# Nanobody variants against a bacterial 3-oxoadipate enol-lactonase 2

Target, 3-oxoadipate enol-lactonase 2: MFYNAKEQLLEIQGMQMNYITFGKGTKPLILIQGLSTRSIKGAAFSLAYMYRIFAKDYKIYMFDRREDISDNITVRDLAADIAMAMDTLMITNADVFGVSQGGMIAQYLAIDRPDLVNQLVLAVTLSKNNETVERTVNDWIQITEQNNMKKLITDMAEKMYSDIYVKRYKPFMSLLTVFQKPKNVPKFIVLAKACLSCKAYDELDRIQCPVFVIGGMQDKVVSGSASLEISKKLGCEIFMYDNLGHATYEEAKDFNQRVYNFLQHK

Starting nanobody, numbered sequentially: QVQLVESGGGLVQPGRSLRLSCAASGYTISTYLMAWYRQAPGKQRELVASIYPTGNAFYADSVKGRFTISRDNGKNTVYLQMNSLKPEDTAVYYCNVASDKYWGQGTQVTVSS

Modelled complex:
Amino acid sequence: MFYNAKEQLLEIQGMQMNYITFGKGTKPLILIQGLSTRSIKGAAFSLAYMYRIFAKDYKIYMFDRREDISDNITVRDLAADIAMAMDTLMITNADVFGVSQGGMIAQYLAIDRPDLVNQLVLAVTLSKNNETVERTVNDWIQITEQNNMKKLITDMAEKMYSDIYVKRYKPFMSLLTVFQKPKNVPKFIVLAKACLSCKAYDELDRIQCPVFVIGGMQDKVVSGSASLEISKKLGCEIFMYDNLGHATYEEAKDFNQRVYNFLQHK
Amino acid sequence: QVQLVESGGGLVQPGRSLRLSCAASGYTISTYLMAWYRQAPGKQRELVASIYPTGNAFYADSVKGRFTISRDNGKNTVYLQMNSLKPEDTAVYYCNVASDKYWGQGTQVTVSS
């Protein structure tokens, strides 16, 4: 198996949660993805490749959202699910790397369960609702409710990626829609609404571990200013890509190296 | 030392109500997902309801609309209000922190004419 990549199912108290493990190291690293149109099931090889820089030093855990979710679920609730998974697997004092909605979840994990979090990376995320995320996410919800999947995937690409990236891959957008459209529409809508539930800003001072904030100044999903707000509130290390947006974690070739460098300083 | 103590069980007629309580000590439950389970004789333990720190709740299909889980973090306590009880609800009811490590002793609920 590529980097010992395994897909597994965690069953806790009747709840089911898919997760992926990979890596040859002994230190735990929790990767929490952003809002996704798809489950992580079937993606172990591609995800292990994307995050391979961590595989020598870490055992990496990527948890999906739980299978059966509450209609009113918040990112704080989703953090409680991650904490339950970590408790069940006997994982404590882990490095945690959260992207977008996963960064909102990671903030609450560090706030509510400081015993589980050794170091925290917050990528392309926010600590409180703002006009940008509210408009963008509500637009995606409305487009999804209209069952216009090509418009949904096109708008997500235009909001997340740089103009150069979108232009380069524009001829493939119809094909990308087939593979990227939500499989479970009601669940996608519930999880999208959870992006608007983050109220961690006033509790950020409860985070006691080292934090690294990383993002894009051109972010059209959560705004680049959201990363600056987090860094200012925490007084923590930040890096911002001047010419990239929400998908900087995919577009910037040095993104994972910068995250790795931060995690290894401690 | 962590302890979960269930109370409020008893013998009741079909259609009546009971309120179960679970008091936690040695453990602050305010940031944890909490759950009620039940086990009937000869059957496996099953999830009845769970509740997030925020108050959002899940229910098994068999109890939706009849049972309500709630929490009082100030009293470090979780409740299960059981309305419209049926003989099929007869079981020992257990409180649990969202893991399989800390369980209470259980409280018997018997629904019988």

All structures and outcomes here were computed, and none was tested experimentally.

## L33->F, N56->Y and F58->L

The mutant combining L33->F, N56->Y and F58->L was predicted to bind far worse than the starting design. In CDR2, N56 had hydrogen-bonded to target D77 and the N72 backbone, while F58 lay against target R66, I69 and S70. L33, in CDR1, had only grazed the target. The mutant could not be placed reliably, so the responsible replacement was unclear.

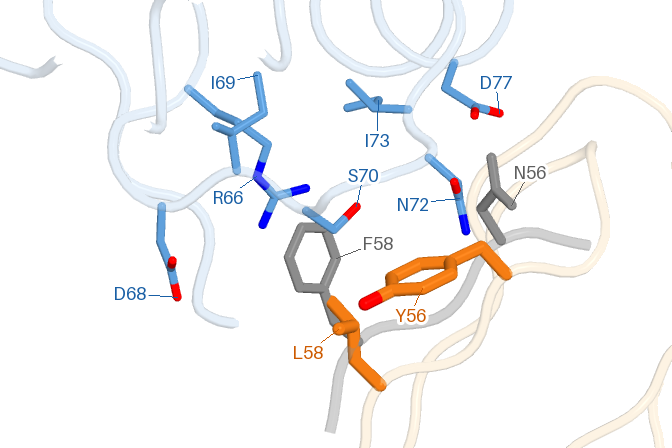
N56->Y and F58->L near target R66, S70, N72 and D77, with old side chains gray, new ones orange and target residues blue. Here and below, any dashes link polar atoms that lie close in one sampled model; some don't hold up in repeat predictions, and the text doesn't count them.

## L33->F, T54->I and F58->G

Together, L33->F, T54->I and F58->G were predicted to destabilize the complex greatly, and the starting design remained the current lead. T54 in CDR2 had touched target R76 and hydrogen-bonded to target D77. Isoleucine lacks the hydroxyl for such a bond, and glycine removed the ring at 58. Either loss may have mattered, but no dependable pose emerged.

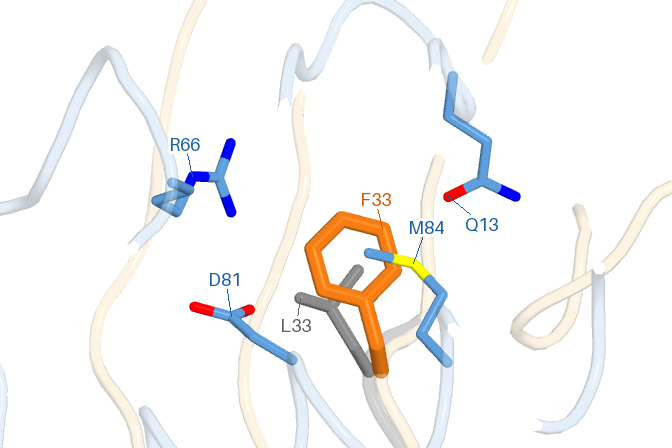
L33->F near target Q13, R66, D81 and M84, with the mutant laid onto the earlier design's pose.

## T31->H

With T31->H alone, the nanobody was far less likely to bind, by the model. Both threonine and histidine at this CDR1 position rested against target D112, so the contacts did not explain the decline.

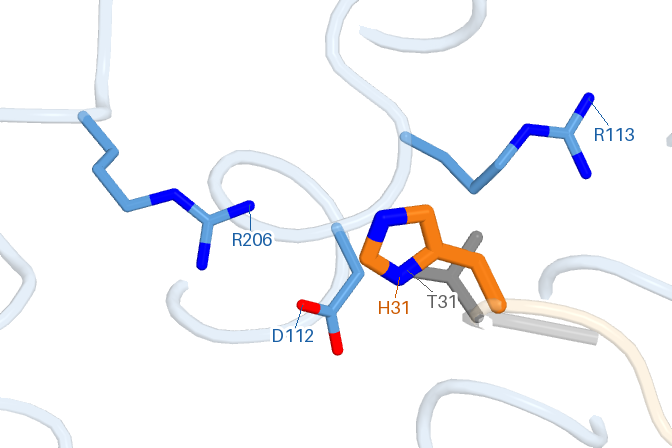
T31->H beside target D112, R113 and R206.

## F58->Y, A98->G and D100->P

The mutant carrying F58->Y, A98->G and D100->P was predicted to bind better and became the current lead. Y58 kept the contacts with target R66 and S70, traded I69 for D68, and hydrogen-bonded to the backbone of D68 and S70. A ring with a hydroxyl plausibly suited this polar target loop. In CDR3, G98 gave up most of alanine's contact with target M84, while P100 met target I12, where aspartate had made no lasting contact. No replacement could be credited individually.

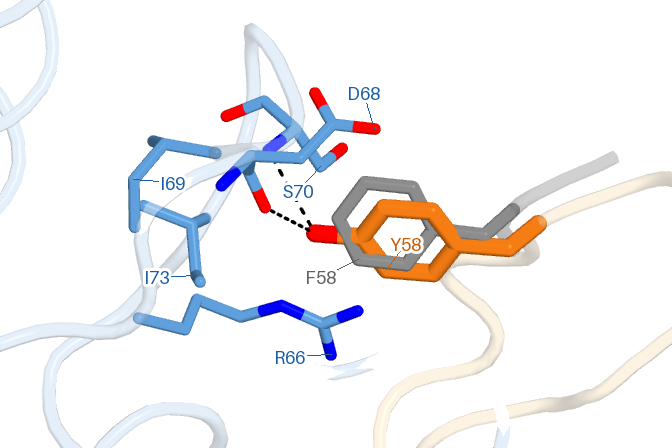
F58->Y among target R66, D68, I69 and S70.

## Y58->N and S99->Y

Introducing Y58->N and S99->Y was predicted to destabilize the complex relative to the current lead. The shorter N58 only skimmed the target loop and lost tyrosine's backbone hydrogen bonds, a likely cost. In CDR3, Y99 touched target D87 as serine had, and binder Y52 gained contact with target I73.

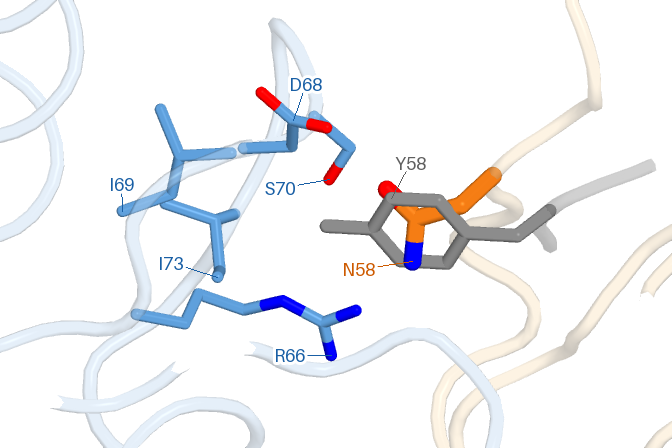
Y58->N beside target R66, D68, I69 and S70.

## T31->H and N56->S

Pairing T31->H with N56->S gave a mutant predicted to bind far worse, with no trustworthy pose. Serine may have been too short to bridge target N72 and D77 as asparagine did. However, T31->H had already been costly alone, so the effect of S56 remained uncertain.

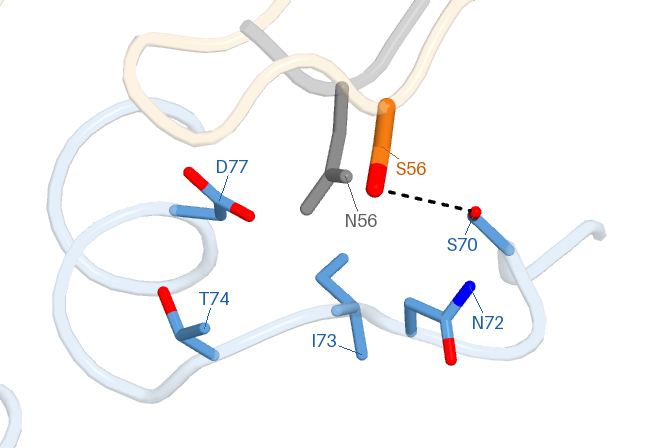
N56->S near target N72, T74 and D77.

## T54->E, G98->Q and S99->K

By the model, T54->E, G98->Q and S99->K left the nanobody far less likely to bind. Glutamate put a negative charge where threonine had hydrogen-bonded to target D77, suggesting repulsion. Q98 added bulk near target Q13 and M84, and K99 replaced a serine touching target D87. The binding geometry was too uncertain to separate these effects.

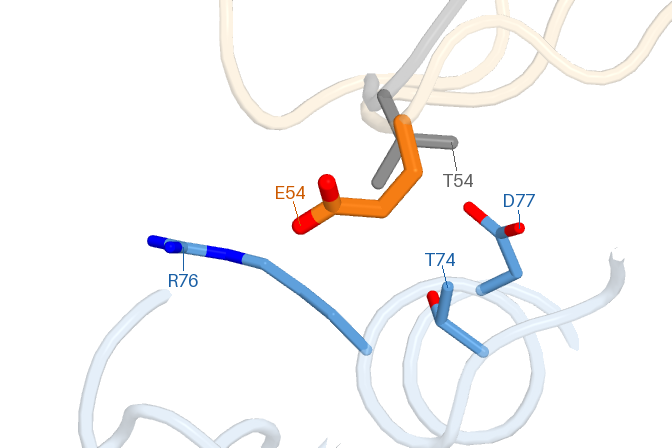
T54->E near target T74, R76 and D77.

## N56->T and N96->Y

N56->T with N96->Y was predicted to destabilize the complex severely, and the mutant found no convincing placement. Both replacements removed a hydrogen-bonding amide: N56 had engaged target N72 and D77, and N96 in CDR3 had engaged target Q13. A short, branched threonine or a bulky tyrosine may have been unable to reproduce those bonds.

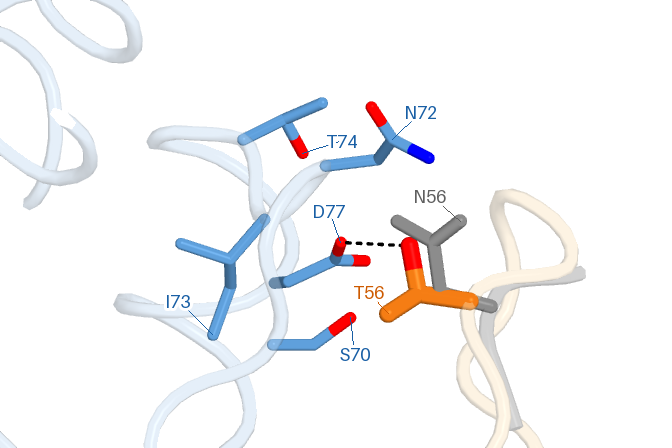
N56->T near target N72, T74 and D77.

## I29->F and P100->F

The I29->F and P100->F mutant was more likely to bind, by the model, and took over as the current lead. The contacts offered no explanation. Position 29 in CDR1 made no persistent target contact before or after, F100 did not hold proline's contact with target I12, and binder P53 lost its contact with target A80.

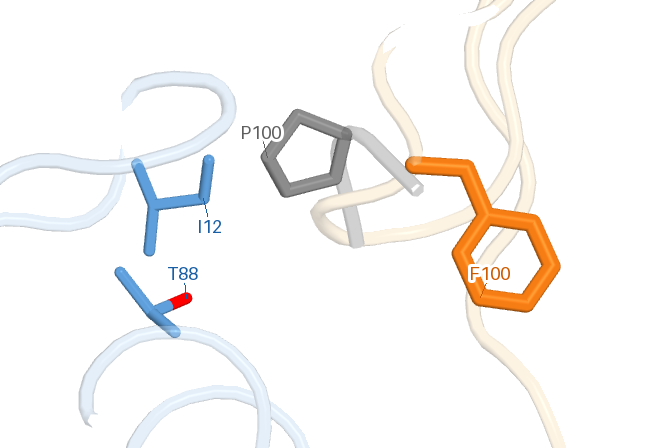
P100->F near target I12 and T88.

## Y52->W

On its own, Y52->W was predicted to bind far worse, and its position on the target was unresolved. Y52 in CDR2 had hydrogen-bonded to target R66 and D81 while nestling against I73, D77 and A80. Tryptophan is larger and lacks a hydroxyl that can both donate and accept hydrogen bonds, so it probably fitted this site poorly.

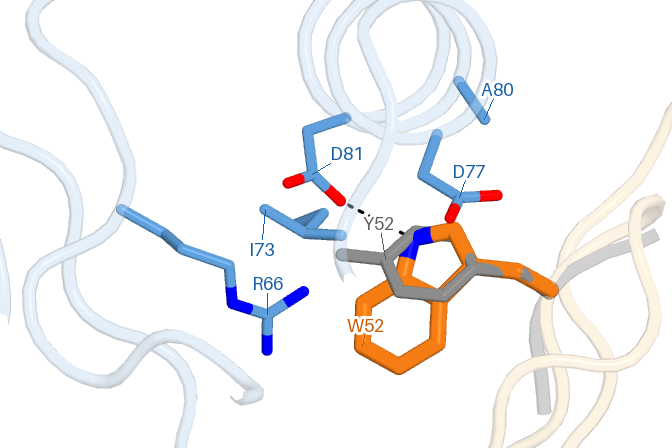
Y52->W among target R66, I73, D77, A80 and D81.

## Y52->W and Y58->H

A large destabilization was predicted for Y52->W combined with Y58->H, again without a reliable pose. In the current lead, both tyrosines hydrogen-bonded to target R66, and Y58 also reached the target backbone at D68 and S70. Because W52 alone was so unfavorable, little could be concluded about H58.

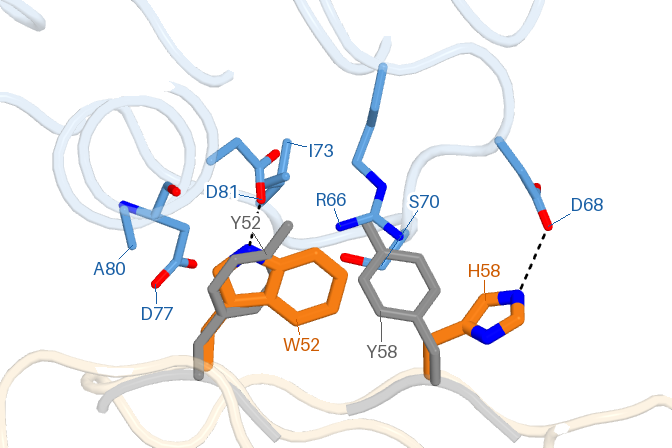
Y52->W and Y58->H near target R66, D68, S70 and D81.

## G98->L

The G98->L mutant was predicted to bind worse. Leucine settled against target M84, which glycine had only brushed, and framework Y37 gained a hydrogen bond to target Q13. However, binder A35 lost contact with Q13, and binder Y58 lost its bond to target R66. The added bulk may have shifted the nanobody enough to outweigh the hydrophobic contact.

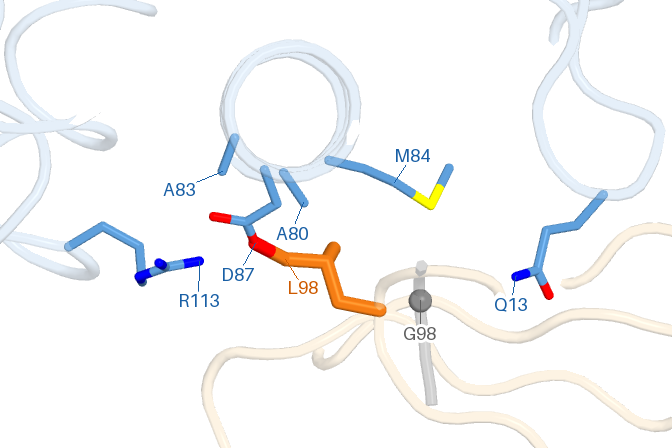
G98->L near target Q13, M84 and D87.

## L33->N

L33->N was predicted to stabilize the complex, and this mutant became the current lead. Leucine had by then come to lie against target A80 and M84, whereas asparagine kept only M84. Binder Y58 also lost its hydrogen bonds to target R66 and the D68 backbone. These losses did not account for the gain, although a polar side chain may have been more comfortable near target Q13 and D81.

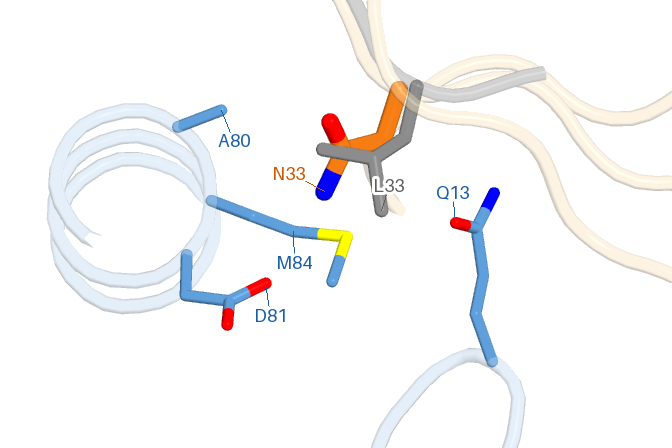
L33->N near target Q13, A80, D81 and M84.

## Y32->A and S50->E

With Y32->A and S50->E, the model found binding far less likely and could not settle on a pose. Alanine removed the CDR1 tyrosine that had leaned against and hydrogen-bonded to target R113. Glutamate added length and charge in CDR2, where serine had made only glancing contact with target Q13. Either could have been responsible.

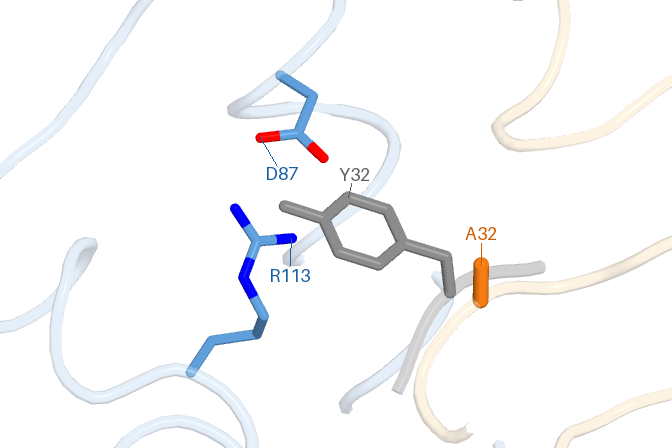
Y32->A beside target D87 and R113.

## Y52->W, N96->K and S99->V

The Y52->W, N96->K and S99->V mutant was predicted to bind far worse. W52 still bonded to target D81 but merely touched R66 and lost I73, D77 and A80. K96 lost asparagine's hydrogen bonds to target Q13, and binder Y37 also let go of that residue. New contacts, including those of V99 with target M84, D87 and T88 where serine had none that lasted, apparently did not compensate.

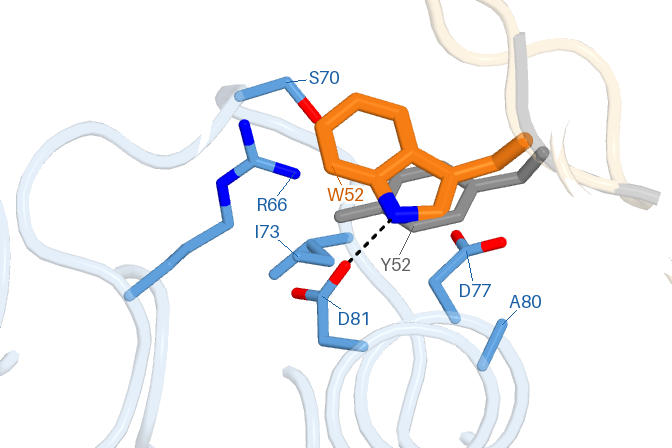
Y52->W among target R66, I73, D77, A80 and D81.

## S50->L

S50->L was predicted to destabilize the complex greatly. Leucine pressed against target Q13, which serine had scarcely reached. Although binder Y58 gained a hydrogen bond to target D68, it lost its R66 contact and S70 backbone bond, and binder Y52 lost target I73. The larger side chain probably displaced these neighboring tyrosines.

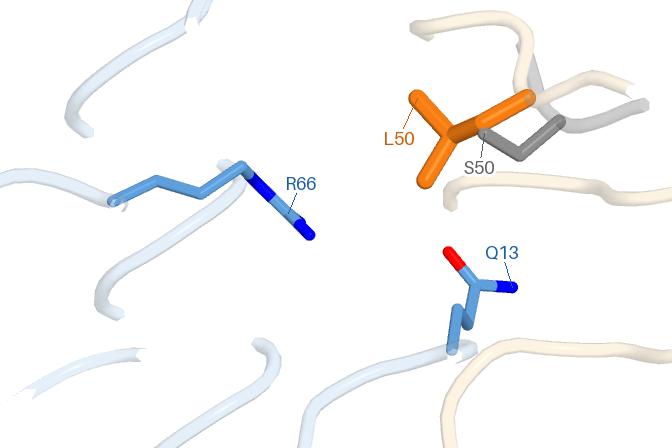
S50->L beside target Q13 and R66.

## Final design

The best design carried I29->F, L33->N, F58->Y, A98->G and D100->F, the last by way of proline. It was predicted to bind far better than the starting nanobody, with a confidently modelled interface in which F100 did contact target I12.

Final sequence: QVQLVESGGGLVQPGRSLRLSCAASGYTFSTYNMAWYRQAPGKQRELVASIYPTGNAYYADSVKGRFTISRDNGKNTVYLQMNSLKPEDTAVYYCNVGSFKYWGQGTQVTVSS

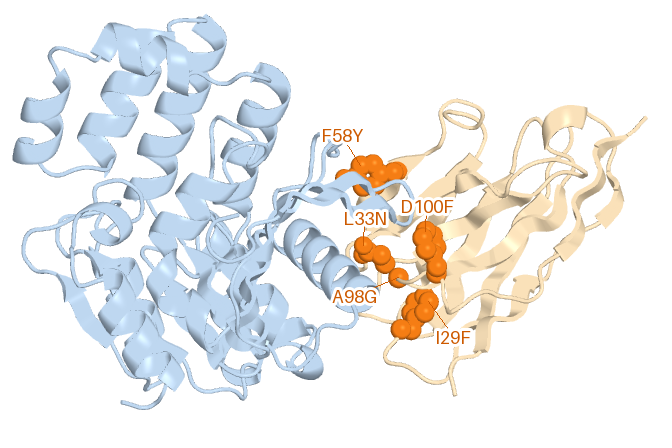
The final complex, with the target pale blue, the binder pale orange and side chains that differ from the start as orange spheres.

## What the predictions favored

The predictions favored a hydrogen-bonding CDR2: Y52 against target R66 and D81, small, neutral T54 and N56 at target D77, and Y58 along the target loop from R66 to S70. Binder Y37 and N96 bonded to target Q13, flanked by A35 and L47. In CDR1, T31 met target D112, Y32 held target R113, and asparagine was preferred to leucine at 33, beside target M84. Small residues were favored at binder positions 50 and 98.

Single replacements argued against H31, L50, W52 and L98 in the binder. Evidence for retaining Y32, T54, N56, Y58 and N96, and for introducing F29 and F100, came only from combined changes. Overall, the model favored preserving the polar network over adding bulk for extra contact.